Our target is an HPt domain-containing protein from Tessaracoccus, possibly just one domain of it: MRASFSGGETADIDQFVAERRERVATTAISELRAAEAAELPALLHRLAGKLDSFGLPMAGEAVRELLGDLPGEASELSRRAHRIAALLSSEVAS

And here is the nanobody we start from: QVQLVESGGGLVQAGGSLRLSCAASGYTSSIFVMGWYRQAPGKERELVAGIFVADGDTYYADSVKGRFTISRDNAKNTVYLQMNSLKPEDTAVYYCAALVSGRRITEYWGQGTQVTVSS

Here is the predicted structure of the unmutated complex.
Amino acid sequence: MRASFSGGETADIDQFVAERRERVATTAISELRAAEAAELPALLHRLAGKLDSFGLPMAGEAVRELLGDLPGEASELSRRAHRIAALLSSEVAS
Amino acid sequence: QVQLVESGGGLVQAGGSLRLSCAASGYTSSIFVMGWYRQAPGKERELVAGIFVADGDTYYADSVKGRFTISRDNAKNTVYLQMNSLKPEDTAVYYCAALVSGRRITEYWGQGTQVTVSS
């Protein structure tokens, strides 16, 4: 009879937090998908702190990981940035 | 690990004011939201006010808008709830809460401080 609860160890995110998270994620997804490869290092640096600050730590970690090992080829950098956008979509929905 | 300690509760007459404080300690660098909840006897806990650490954006329950103000001292990891024009229905235990970014979002809670508003 043990029910699954969302309190304590699983955060119950209030609506004001959820709305702000969604706006931040949507903007970041759009930026990552639209950016030229030359723009990506600057965009990724800006996102590295911002995503944590608005409750998107999984995507924030992925951004920091990419920044720590930037590929030399532009197409690979862009592909990894698009993968982070997909991760953001999944994280914000959860 | 985050610890939250509330202070400033007490007994006050209707129309009066109180200022609650909540000091955060421990691993505070990943706190991204702080807020105040309250719970009166026999009622569900409700969010009263919240603040985003990064930009100071705030939220207030409709029942307290215009009377309560949340603020944060960035240097001290402390949030305040200035409560003005207090009413008997504001009587509750007030809890500080913090949301922490990690592998997932985690909530931390203080032990609560009693606010009693007499007629």

The site combines helical target residues, including F16, V17, R20 and F54, with loops around G7 to D14 and G55. I number each chain sequentially, without an antibody scheme. Nothing here comes from a binding measurement; every structure and effect is predicted. Each variant is compared with the parent, the best design so far.

We begin with F32->S + F52->Q, and in silico, affinity falls far below the parent's. In the parent, CDR1's F32 rests on the target's F54 and G55, while CDR2's F52 covers F16, V17, R20 and F54. With both rings replaced by polar groups, no reliable pose emerges, plausibly because this greasy patch loses its cover.

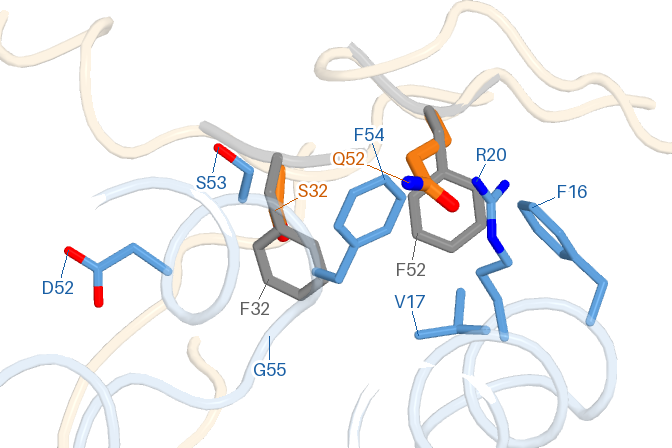
F32->S + F52->Q laid onto the parent's pose near target F16, V17, R20 and F54, with old side chains gray, new ones orange and target residues blue. Dashes in these pictures mark polar contacts in a single prediction; only those that persist from model to model count as bonds in the text.

I'd call L99->F + R104->Q, both in CDR3, a predicted loser for binding. Position 99 moves from the target's V17 to I13, and glutamine drops arginine's hydrogen bond to target T10. The pose shifts, and the binder's I105 leaves R21 and G55. The larger ring may fit poorly, but I can't separate the substitutions.

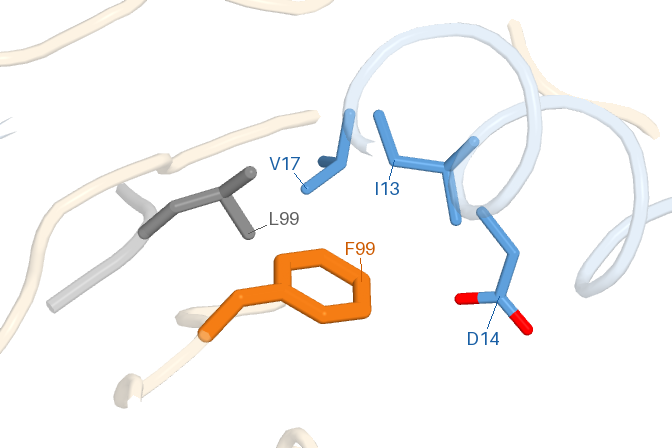
L99->F with target I13, D14 and V17.

The E107->R variant is predicted to bind more avidly than the parent. This CDR3 glutamate only packs against the target's A11. Arginine keeps that contact and adds a hydrogen bond to the D12 backbone and a salt bridge with D14. A positive charge seems to suit this acidic loop, and the variant becomes our parent.

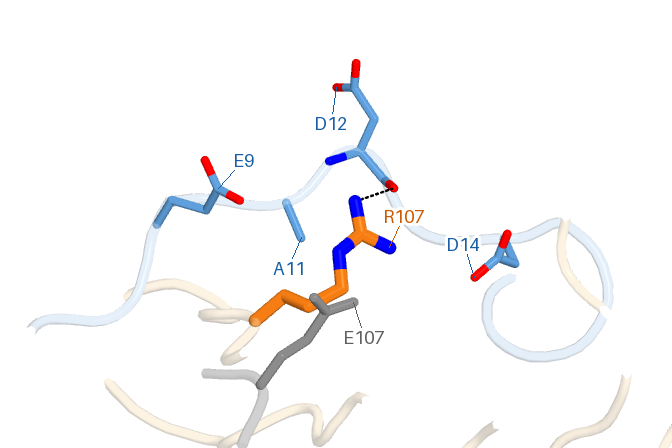
E107->R with target E9, A11, D12 and D14.

With Y59->E + R104->Y, predicted affinity worsens sharply. Glutamate at 59, in CDR2, still meets the target's F16, but the binder's framework L47 no longer does. Position 104, which only grazed target T10, now has no lasting contact. I suspect a carboxylate is a poor neighbor for F16, though tyrosine at 104 may share the blame.

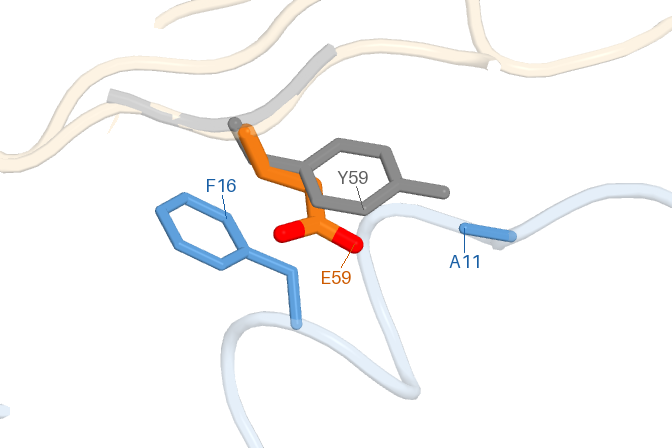
Y59->E with target A11 and F16, the old binder laid onto the new pose.

For F32->M + Y108->L, computed affinity is severely compromised. F32 sits against the target's V17, S53, F54 and G55, which methionine merely brushes, and leucine gives up the contact CDR3's Y108 makes with target G7. The nanobody shifts, its V33 and Y37 picking up target I13 while L47 leaves F16. Hydrophobicity alone apparently can't replace this pair of rings.

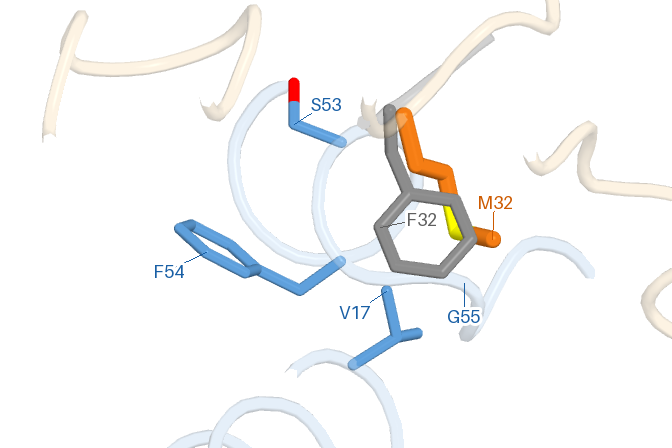
F32->M with target V17, S53, F54 and G55, the old binder laid onto the new pose.

The expected effect of Y59->G + Y108->S is strongly detrimental. Without a side chain, position 59 hardly reaches the target's F16, and serine at 108 loses G7. We see a similar shift toward target I13, and the binder's I105 leaves R21. The two tyrosines may help hold the orientation, though neither is tested alone here.

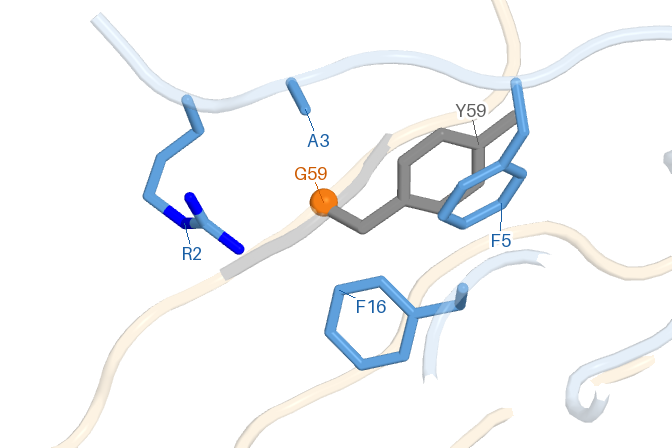
Y59->G with target R2, A3, F5 and F16, the old binder laid onto the new pose.

In silico, I105->Y lowers affinity steeply. This CDR3 isoleucine packs against the target's R21 and makes a backbone-to-backbone hydrogen bond with A11. Tyrosine instead hydrogen-bonds to D14 and touches V17, while the pose shifts and the binder's L47 and L99 lose F16 and V17, respectively. The ring is probably too bulky for the original arrangement. Notice that a new hydrogen bond need not mean a better design.

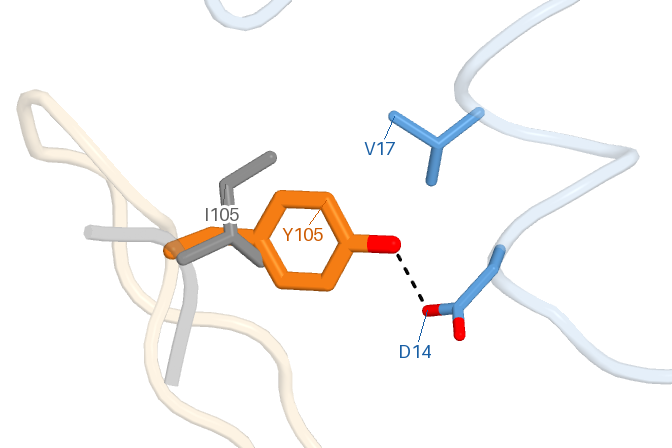
I105->Y with target D14 and V17, the old binder laid onto the new pose.

I'd put D55->N + Y59->D down as a predicted loss for binding. Asparagine in CDR2 still packs on the target's F54 but, being neutral, forfeits the salt bridge with R20. Aspartate at 59 stays against F16, while the binder's L47 loses F16 and its A54 loses F54. Either the missing charge or the missing ring could be responsible.

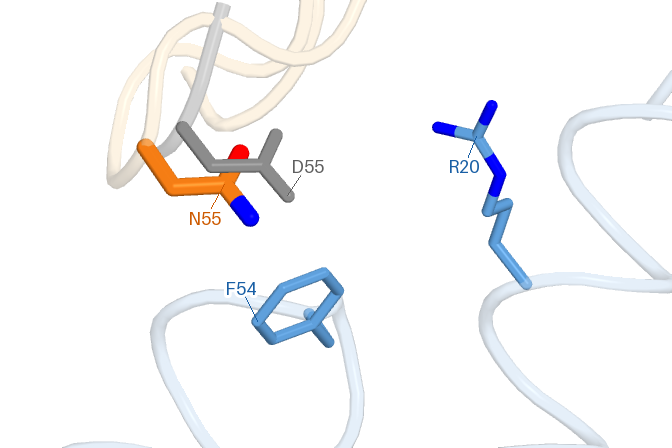
D55->N with target R20 and F54.

The L99->P + S101->R variant is expected to bind far less avidly than the parent. Proline trades the target's V17 for I13. Serine at 101 lies lightly against target D52, G55 and P57, whereas arginine skims V17 and G55 and forms no salt bridge with D52. The pose shifts, pulling the binder's F32 off F54 and G55. Proline's rigidity or arginine's bulk may be reshaping CDR3.

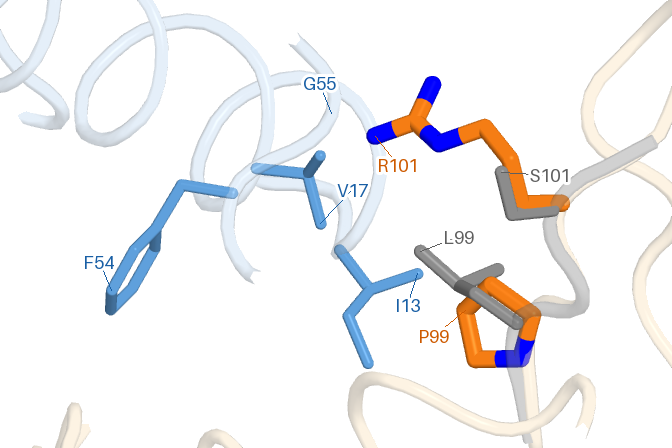
L99->P + S101->R with target I13, V17, F54 and G55, the old binder laid onto the new pose.

Next comes F52->Y + R107->L, and predicted affinity worsens. Tyrosine keeps phenylalanine's contacts with the target's F16, R20 and F54. Leucine, though, loses A11, the D12 hydrogen bond and the D14 salt bridge, and only grazes I13 as the pose shifts. That points toward position 107, without clearing the added hydroxyl at 52.

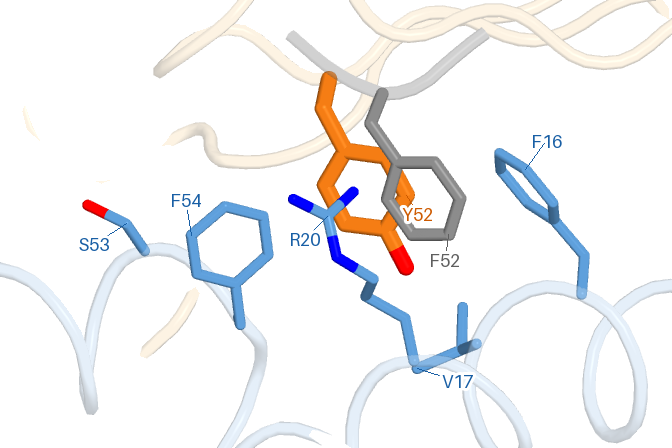
F52->Y with target F16, V17, R20, S53 and F54.

F32->W + V33->F, both in CDR1, leaves modelled affinity badly compromised. Tryptophan retains the old contacts at 32 and adds the target's R21. But valine at 33 touches both F16 and V17, while phenylalanine keeps only V17, and the binder's L47 loses F16 too. Two larger side chains together may crowd this patch.

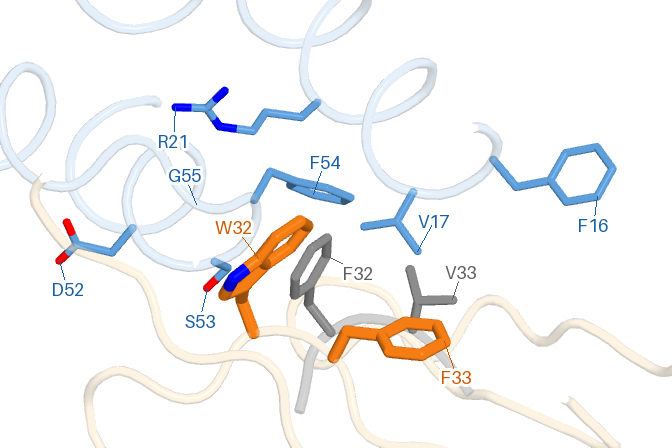
F32->W + V33->F with target F16, V17, R21, S53, F54 and G55.

The expected effect of R103->G + R104->G on affinity is beneficial. These CDR3 arginines only brush the target's M58 and T10, respectively, and the glycines just skim P57. Such faint contacts don't explain the gain. Perhaps the loop settles more easily with a flexible backbone and less charge. Both substitutions go forward in the new parent.

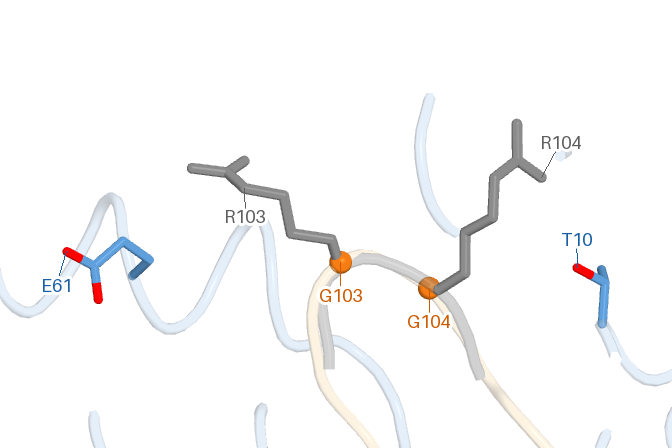
R103->G + R104->G with target T10 and E61.

In silico, F52->N + I105->D falls far short of the parent in affinity. F52 covers the target's F16, R20 and F54, and I105 now packs against I13, R21 and G55. The variant has no dependable pose. Aspartate might seem a natural partner for R21, but the pair of substitutions removes much nonpolar surface, which I suspect matters more.

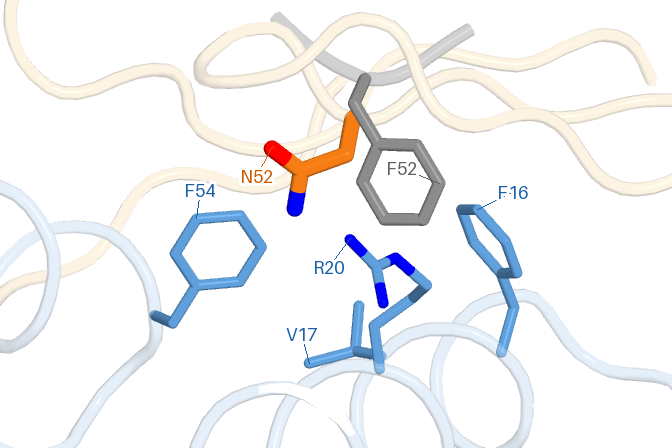
F52->N with target F16, V17, R20 and F54.

I'd call S101->Y a heavy predicted loser for binding. In this parent, the serine hydrogen-bonds to the backbone of the target's D52. With tyrosine, no credible pose is found. Although both carry a hydroxyl, there is probably room here only for a small side chain, which would fit the arginine variant too.

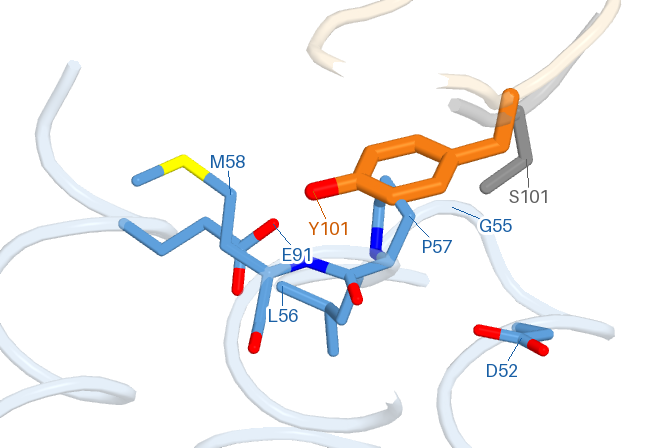
S101->Y laid onto the parent's pose, with target D52, G55, L56, P57 and M58.

The G50->I + L99->F variant is predicted to bind much more weakly than the parent. CDR2's G50 lies just within reach of the target's F16, and L99 packs on V17. Enlarging both leaves no trustworthy pose. Crowding is my guess, though neither substitution is isolated.

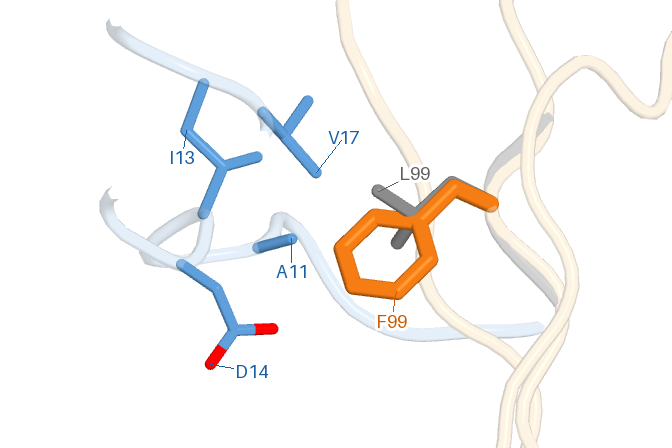
L99->F laid onto the parent's pose, with target A11, I13, D14 and V17.

With Y59->W, predicted affinity is about maintained. Tryptophan packs on the target's F16 as tyrosine does, although the binder's I105 loses its backbone hydrogen bond with A11. Set beside the glutamate, glycine and aspartate variants, this suggests that an aromatic face is what suits position 59. The parent stays.

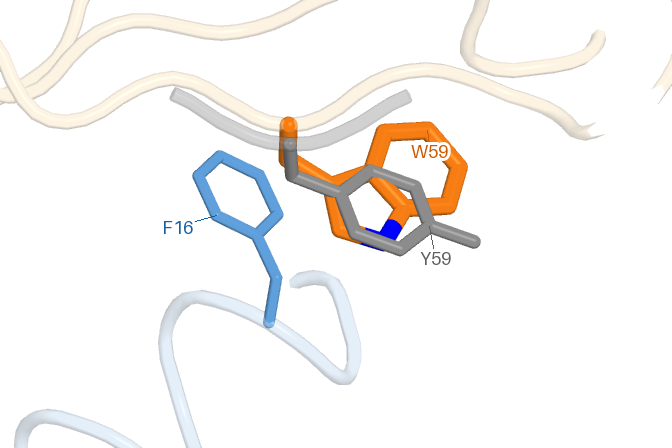
Y59->W with target F16.

So the best design carries R103->G + R104->G + E107->R. It is predicted to bind far better than our starting nanobody, with moderate confidence in the modelled interface.

Here is its sequence: QVQLVESGGGLVQAGGSLRLSCAASGYTSSIFVMGWYRQAPGKERELVAGIFVADGDTYYADSVKGRFTISRDNAKNTVYLQMNSLKPEDTAVYYCAALVSGGGITRYWGQGTQVTVSS

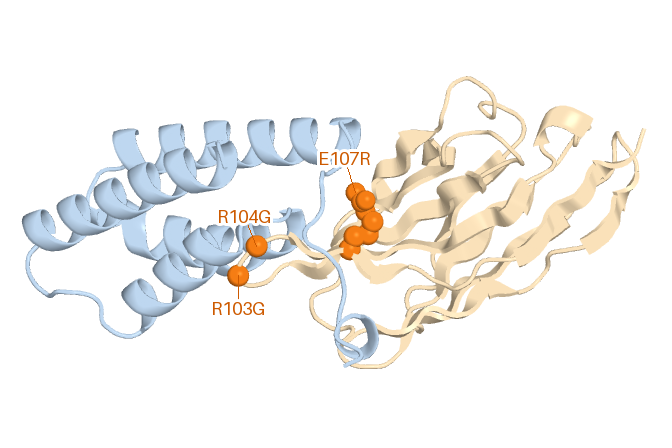
The whole final complex, with the target pale blue, the binder pale orange and side chains that differ from the start as orange spheres.

What does this target want? The predictions favor covering its F16, V17 and F54 with the binder's F32 and F52, a tyrosine or tryptophan at 59, and aliphatic residues at 33, 47 and 99. They favor complementary charges around that patch: the binder's D55 and D57 facing target R20, and R107 facing target D14, which the binder's Y37 also hydrogen-bonds. In CDR3, they favor a small serine at 101, glycines together at 103 and 104, isoleucine at 105, and keeping Y108 against the target's G7 and G8.

They disfavor swapping the aromatic rings for small or polar groups, removing the salt-bridging charges, and adding bulk at 33, 50, 99, 101 or 105. Hold those warnings with some care, because only the ones about bulk at 101 and 105 rest on single substitutions.